# A helical minibinder on a bacterial Pleckstrin homology domain

The surface this binder covers, on a bacterial Pleckstrin homology domain-containing protein, consists mostly of strands and loops that mix lysines and arginines with hydrophobic side chains. The binder has 66 residues in three helices. All structures and binding outcomes here are computed rather than measured.

Target sequence: MIDFDKSELFKLKPIDNSKALEAISLFLIDGEKIFATFKTIRDQVVFTNKRIIAANVQGLTGSKVDYTSIPYAKIQTFSVETSGSLDLDCEIEIYISAVGRVAFEIRGSFDIVGFNRLISQHILA

Starting binder: SLPRRLQAALTAAERVMERADAAGGETPSQQKADDISDDVMEALAGGDRRELRRQLARFERQAAKQ

Here is the predicted structure of the unmutated complex.
């Protein structure tokens, strides 16, 4: 397990999927559904059945939001580390060619089994 | 000013999350403050300054209870 020091932007708290930013909901394509939604103060990370969508809200008075899509089909490897309890804190690390390694530290409940199955469906031929 | 108030609110929201993380969970007051911070960020993302001022005021009142 690679132990990346996550910035506060990647120390994620689970939130209800209804709290996903409106623009993220509008980005979804036919057959795409939100699996889990996470936040920092300025960020949301939404796991769908097809991709990870990361949003970063910038600025103090003018809205600028950067959206990044990471399709599961582009992930080469992934790892999940649990912190001693299956339903508490975990760390997810993915490797994407040309981008490198991306790590998410989740502070709270996450359906690790469901996530593993979603990723596996896209990675395995 | 609105930029200064927003920056102060975001710093305060960050401290709420840090204290809750250190304590292993959120109190109801911390949970409410964090919920309002989500409404602040939605207003900011949407560019609605009136809504941003409204949610920011809600956050400030809740944060004062900490």
């Amino acid at each position: 397990m690679i132990d990346f020091d996550k910035s506060e932007l990647f120390k994620l708290k689970p939130i209800d999927n209804s709290k996903a930013l409106e623009a993220i909901s509008l980005f979804l394509i036919d057959g795409e559904k939100i699996f889990a939604t996470f936040k920092t103060i300025r960020d949301q990370v939404v796991f769908t059945n097809k991709r990870i969508i990361a949003a970063n809200v910038q600025g103090l008075t003018g809205s600028k939001v950067d959206y990044t899509s990471i399709p599961y089909a582009k992930i080469q490897t992934f790892s999940v580390e649990t912190s001693g309890s299956l339903d508490l804190d975990c760390e997810i690390e993915i490797y994407i060619s040309a981008v490198g390694r991306v790590a998410f530290e989740i502070r709270g409940s996450f359906d690790i089994v469901g996530f593993n199955r979603l990723i596996s469906q896209h990675i395995l031929a | 000013s609105l930029p200064r108030r927003l920056q102060a609110a975001l710093t305060a929201a960050e401290r709420v999350m840090e204290r809750a993380d250190a304590a292993g969970g959120e109190t109801p007051s911390q949970q409410k403050a964090d919920d309002i911070s989500d409404d602040v960020m939605e207003a900011l993302a949407g560019g609605d300054r009136r809504e941003l001022r409204r949610q920011l005021a809600r956050f400030e009142r809740q944060a004062a209870k900490q």

Each round edits the incumbent, meaning the best binder so far.

## The two contact helices and the edge of the site

Round 1 tries A45→S, and predicted affinity decreases. Binder A45 rests against target V57, with a backbone hydrogen bond to target S63. The serine variant has no reliable pose; a hydroxyl may be a poor neighbour for the valine.

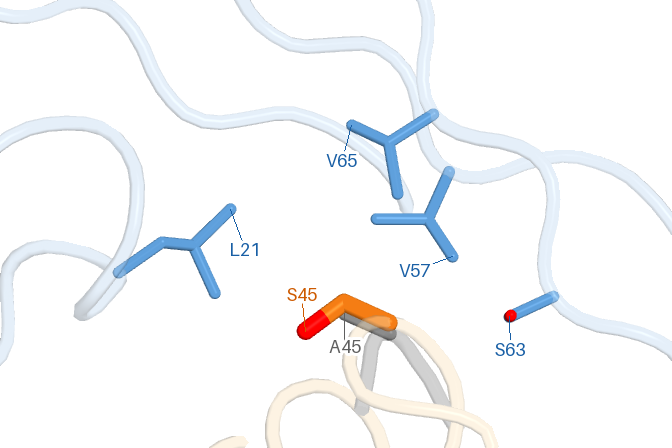
A45→S near target L21, V57, S63 and V65, with the old side chain gray, the new one orange and target residues blue. Throughout, dashed lines are the polar contacts of just the one model drawn; the description keeps to bonds found in a majority of the models.

Round 2 pairs L10→K with M17→F, and the modelled interface deteriorates sharply. Both original residues, on helix 1, touch target I41, and the variant cannot be placed with confidence. Either a charge or a rigid ring could spoil that hydrophobic fit.

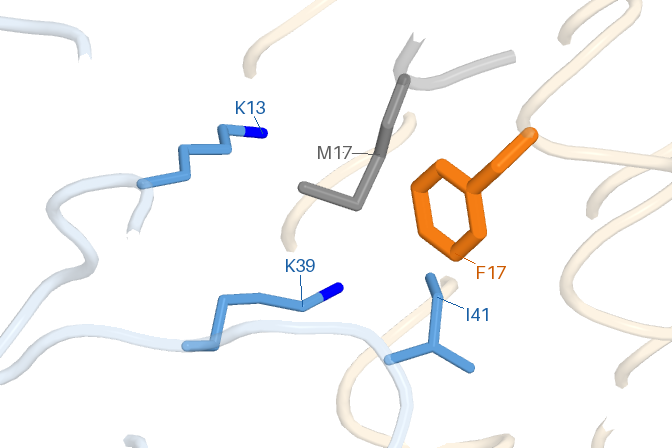
M17→F, laid onto the incumbent's pose, with target K13, K39 and I41.

With G46→A, the round 3 design is predicted to bind far worse. Binder G46, at the end of helix 2, has no steady target contact, so contacts don't explain why the pose becomes uncertain.

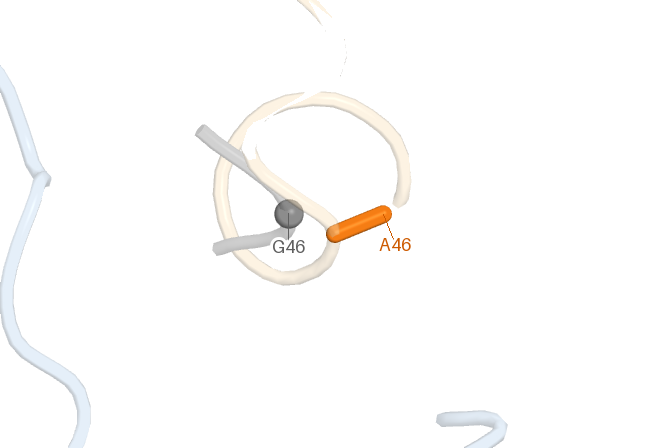
G46→A, with no target residue close enough to draw.

In round 4, D39→S greatly decreases predicted affinity. Binder D39, on helix 2, forms a salt bridge with target K19. Neutral serine cannot replace that charge, which may be why no dependable pose emerges.

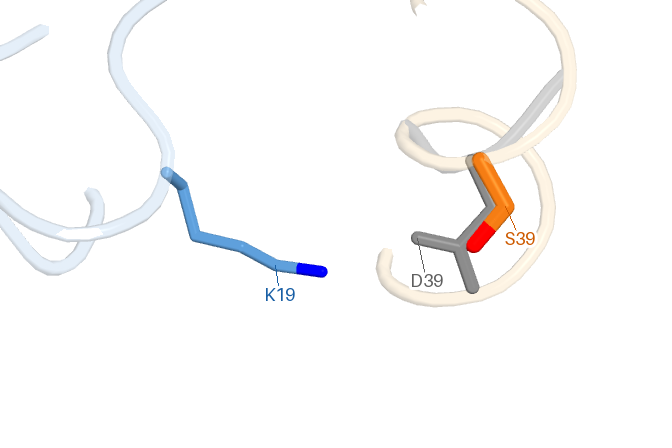
D39→S, laid onto the incumbent's pose, with target K19.

Round 5 makes E14→D, and the modelled interface deteriorates badly. Binder E14, on helix 1, lies against target I41, while the variant finds no clear placement. Aspartate keeps the charge but is one carbon shorter, suggesting that reach matters.

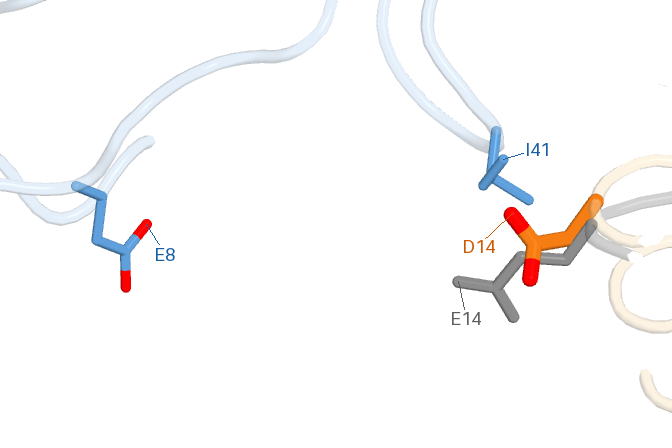
E14→D with target E8 and I41.

Round 6 combines E18→W and A45→L, and predicted affinity decreases steeply. Binder E18 has no steady partner, whereas A45 sits close to target V57 and S63. Leucine might crowd that spot, but the pose is unreliable and the tryptophan could also contribute.

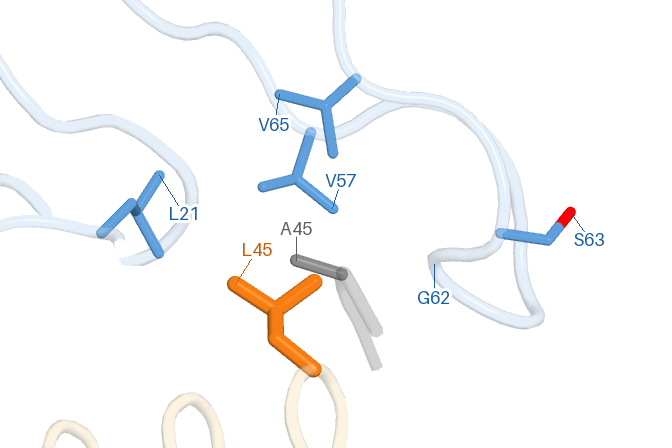
A45→L among target L21, V57, G62, S63 and V65.

## The lysine patch

E14→N and D34→E come together in round 7, giving a design predicted to bind much worse. In the incumbent, E14 touches target I41, and D34 on helix 2 bridges target K13 and K39. Shortening and neutralizing the first, or lengthening the second, could account for the unresolved pose.

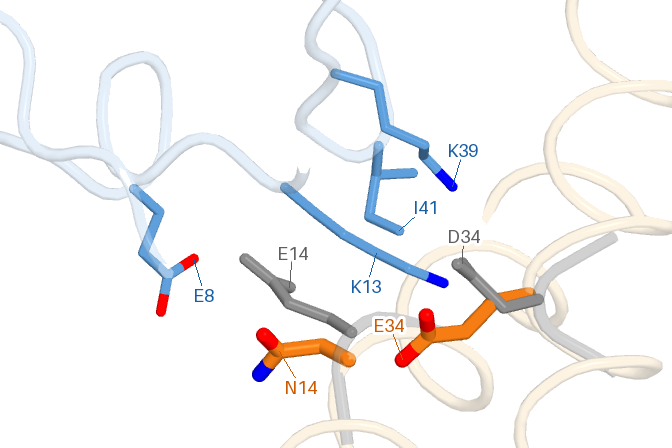
D34→E and E14→N, laid onto the incumbent's pose, with target E8, K13, K39 and I41.

Round 8 brings E26→Q and L52→F, and the modelled interface deteriorates severely. The binder's loop residue E26 pairs with target K13, while L52 on helix 3 only grazes target L60. No convincing pose remains, perhaps because glutamine lacks the charge or because phenylalanine disturbs helix packing.

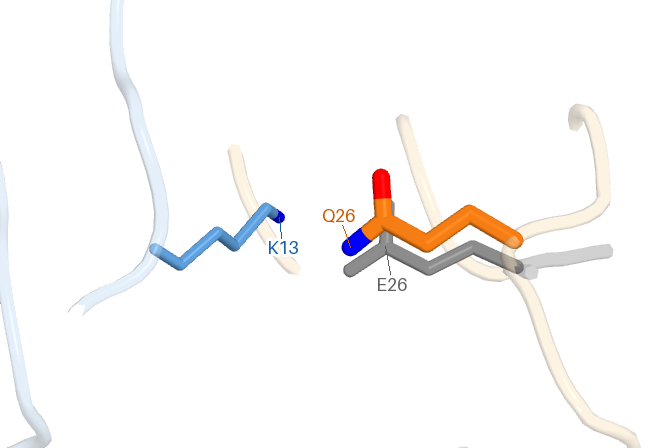
E26→Q, laid onto the incumbent's pose, with target K13.

## Around target R42, V57 and the G59 loop

Round 9 tests L10→N with L44→G, and predicted affinity decreases greatly. The leucines cover target I41 and V57 respectively, and without them the binder has no settled placement. Both edits remove hydrophobic surface, and glycine may also loosen helix 2.

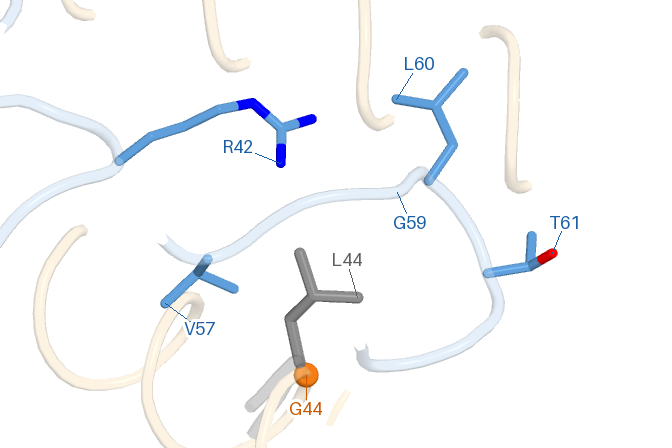
L44→G, laid onto the incumbent's pose, with target R42, V57, G59 and L60.

Round 10 joins Q7→E with G46→A, and the modelled interface improves. Binder Q7, on helix 1, only brushes target L60. E7 forms a salt bridge with target R42, hydrogen-bonds to the backbone of target G59 and lies against G59 and L60. Binder position 46 still has no steady contact. Since G46→A alone fares badly in round 3, the gain points to E7, whose charge plausibly anchors the helix beside the arginine.

The pose also shifts. Binder L6 moves from target L60 to G59 and S63, and binder L10 reaches target R42. Binder P3 leaves target T61, and the bridge from binder D39 to target K19 disappears, so that pairing seems specific to the starting pose. Both edits carry forward in the new incumbent.

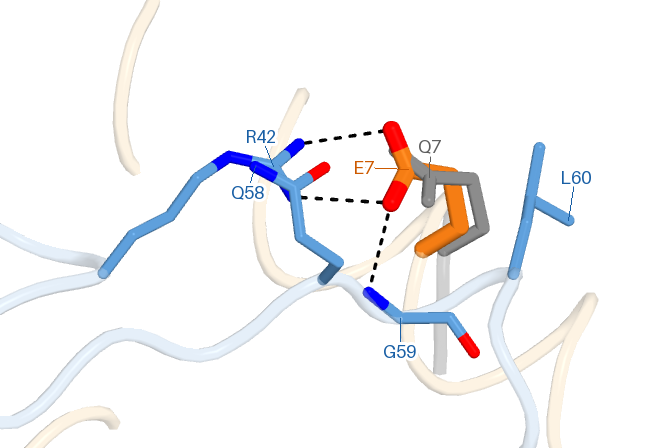
Q7→E, with the old binder laid onto the new pose, beside target R42, Q58, G59 and L60.

After E14→I and L44→R in round 11, the binder is predicted to bind far worse. The incumbent's E14 now touches target I41 and bridges R42, while its L44 nestles among target V57, S63, K64 and V65. The variant has no trustworthy pose. Isoleucine gives up a salt bridge, and arginine brings positive charge near valines and a lysine; either could be costly.

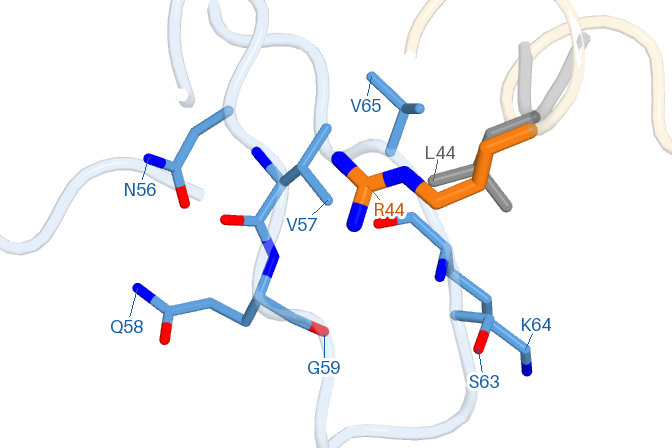
L44→R, laid onto the incumbent's pose, with target V57, S63, K64 and V65.

Round 12 makes the single edit S37→L, and predicted affinity decreases sharply. Binder S37, on helix 2, hydrogen-bonds to target K39 and touches I41, whereas leucine holds no steady contact. The pose shifts, taking binder L6 off target G59 and S63, and binder L10 off target V57. This spot appears to suit a small polar side chain, despite the nearby isoleucine.

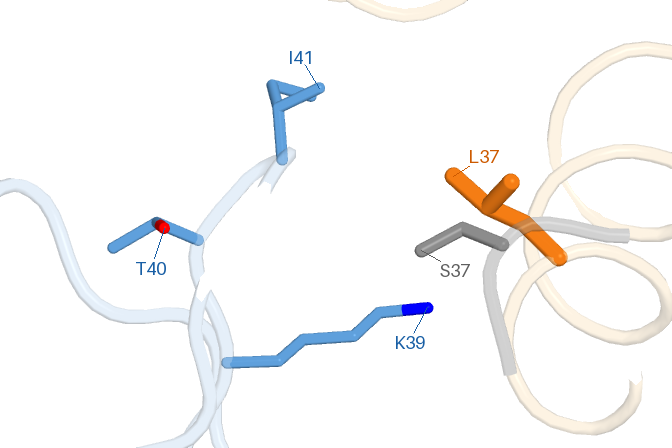
S37→L with target K39, T40 and I41.

Under E26→W and L44→Y in round 13, the modelled interface deteriorates greatly. Tryptophan loses the salt bridge to target K13 and gains no steady partner. Tyrosine keeps target V57 and hydrogen-bonds to the backbone of G62, but gives up S63, K64 and V65. Binder L6 and L10 lose the same contacts as in round 12. The new hydrogen bond apparently cannot repay the combined losses.

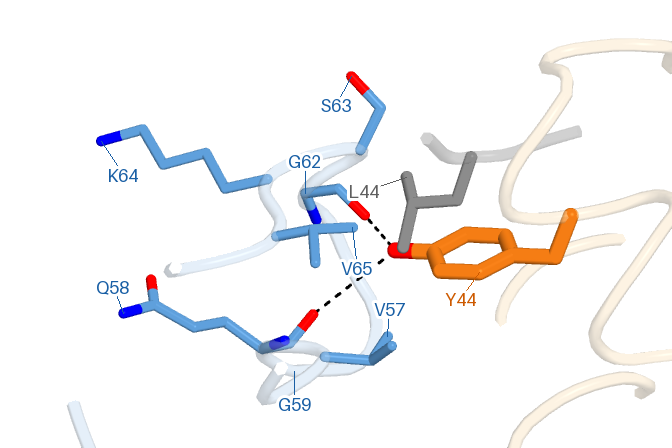
L44→Y with target V57, G62, S63, K64 and V65.

## Around target K39, I41 and R42

Round 14 applies E14→I and D34→E, and the design is predicted to bind much worse. The original acids bridge target R42, and target K13 and K39, respectively, and the variant's placement is uncertain. Isoleucine removes a charge and glutamate may misplace one, but neither edit is tested alone.

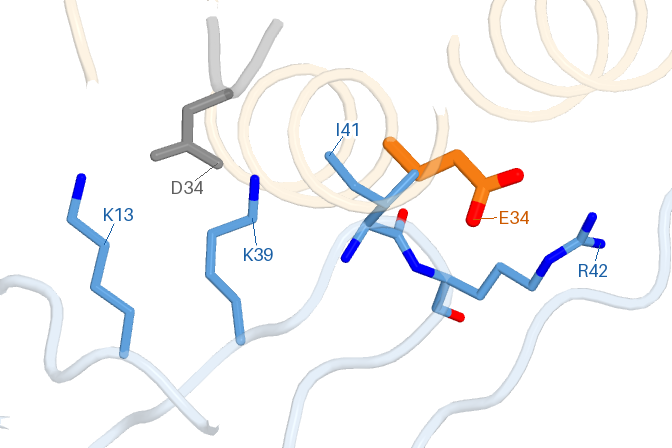
D34→E, laid onto the incumbent's pose, with target K13, K39, I41 and R42.

Round 15 introduces E7→D and L44→D, and the modelled interface deteriorates sharply. Binder E7 bridges target R42 and hydrogen-bonds to the backbone of target G59, while binder L44 rests on target V57, S63, K64 and V65. The variant settles into no clear pose. Aspartate may be too short for both bonds at position 7, or too costly to bury beside the valines at position 44; the pair doesn't reveal which matters more.

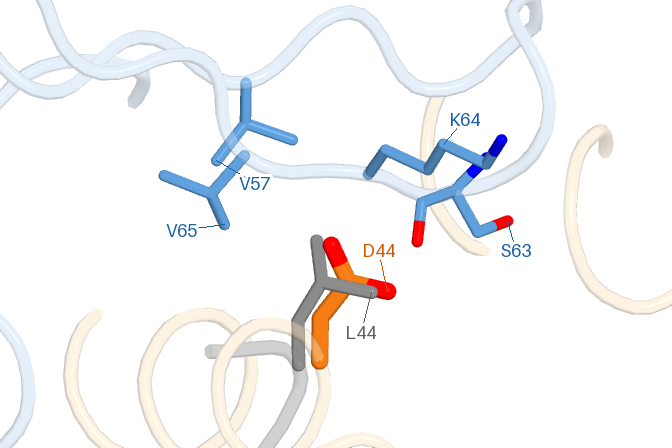
L44→D, laid onto the incumbent's pose, with target V57, S63, K64 and V65.

In round 16, D34→S decreases predicted affinity by a wide margin. Binder D34 pairs with target K13 and K39 and has a backbone hydrogen bond to K39. Serine leaves no reliable pose, suggesting that the lysines need a negative charge between them.

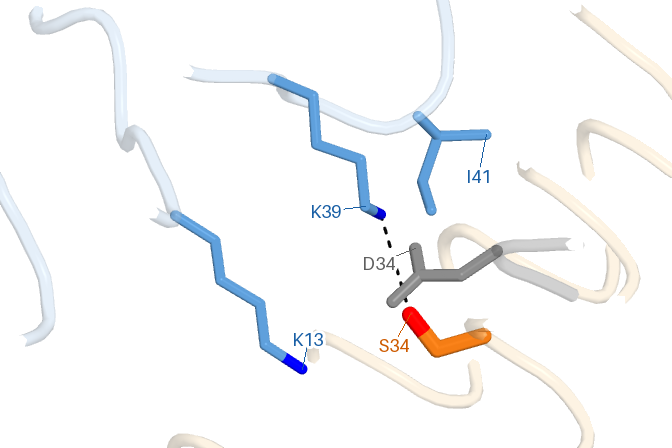
D34→S with target K13, K39 and I41.

Round 17 couples L10→D to S37→Y, and the modelled interface deteriorates severely. Binder L10 contacts target I41, R42 and V57, and binder S37 bonds to target K39. The variant cannot be placed securely. Burying aspartate is probably costly, and tyrosine may be too bulky where leucine also fares poorly.

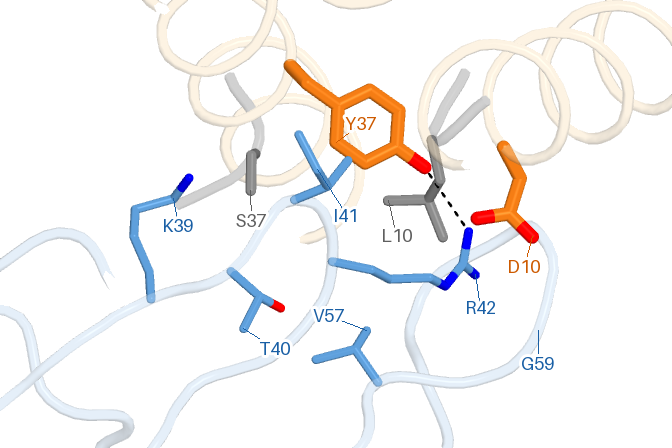
L10→D and S37→Y with target K39, T40, I41, R42, V57 and G59.

Round 18 tries L10→F, and predicted affinity decreases steeply. Leucine fits against target I41, R42 and V57, but phenylalanine yields no dependable pose. Being hydrophobic seems insufficient here; size and shape probably count too.

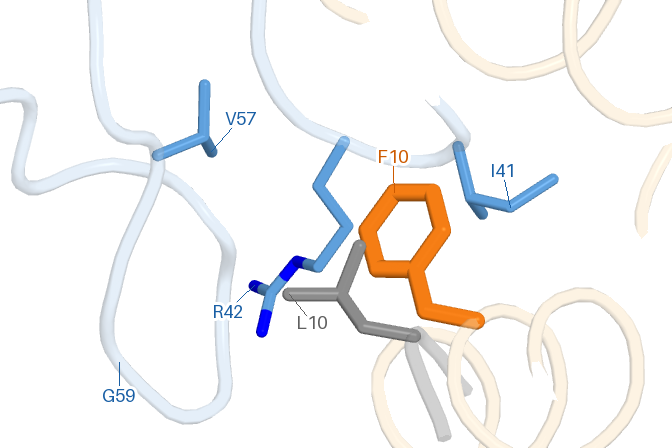
L10→F with target I41, R42, V57 and G59.

## The rim beside helix 3

With R49→Q in round 19, the binder is predicted to bind better. Binder R49 only skims target G62, and glutamine has no steady contact. Elsewhere, binder M41 gains target A55, while binder S37 and L44 stop touching target I41 and K64 respectively. These contacts don't clearly explain the gain, though less positive charge near a basic surface may help. The edit is kept.

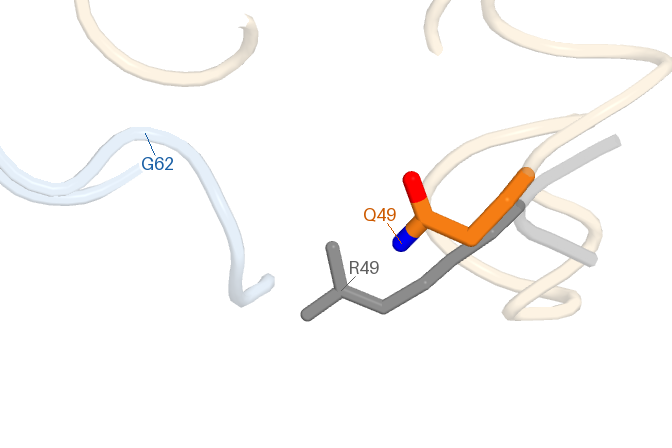
R49→Q with target G62.

## What this surface wants from a binder

The best design overall carries Q7→E, G46→A and R49→Q, and is predicted to bind far better than the start.

Final binder: SLPRRLEAALTAAERVMERADAAGGETPSQQKADDISDDVMEALAAGDQRELRRQLARFERQAAKQ

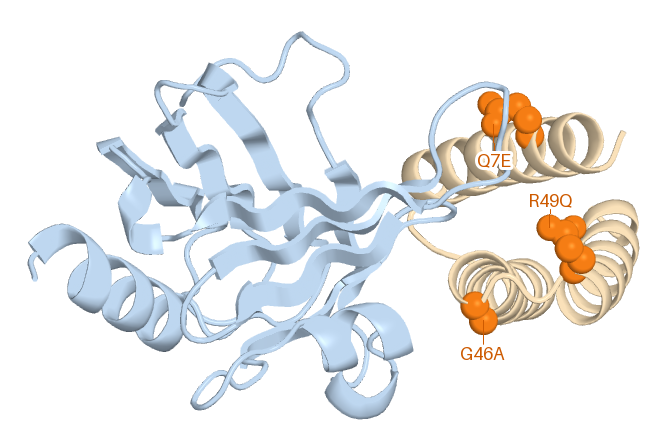
The whole final complex, with the target pale blue, the binder pale orange and the side chains changed by Q7→E, G46→A and R49→Q as orange spheres.

The predictions favor a closely fitted hydrophobic centre: binder L10 and M17 on target I41, and binder L10, M41 and L44 on target V57. Around it they favor acids facing the target's bases, with binder E7 and E14 at R42, D34 at K13 and K39, E26 at K13, D38 at K39, and D21 at K11 and R107. Single edits support leucine at binder position 10, glutamate's length at 14, an acid at 34 and a small hydrogen-bonding residue at 37. Binder E7, M17, E26 and L44 change only in paired edits, and D21, D38 and M41 are supported by contacts alone.

The predictions disfavor shortening or neutralizing the bridging acids, adding bulk at binder positions 10 or 37, and replacing binder A45 with serine. Less certainly, they also argue against putting charges or aromatic rings elsewhere in the hydrophobic centre.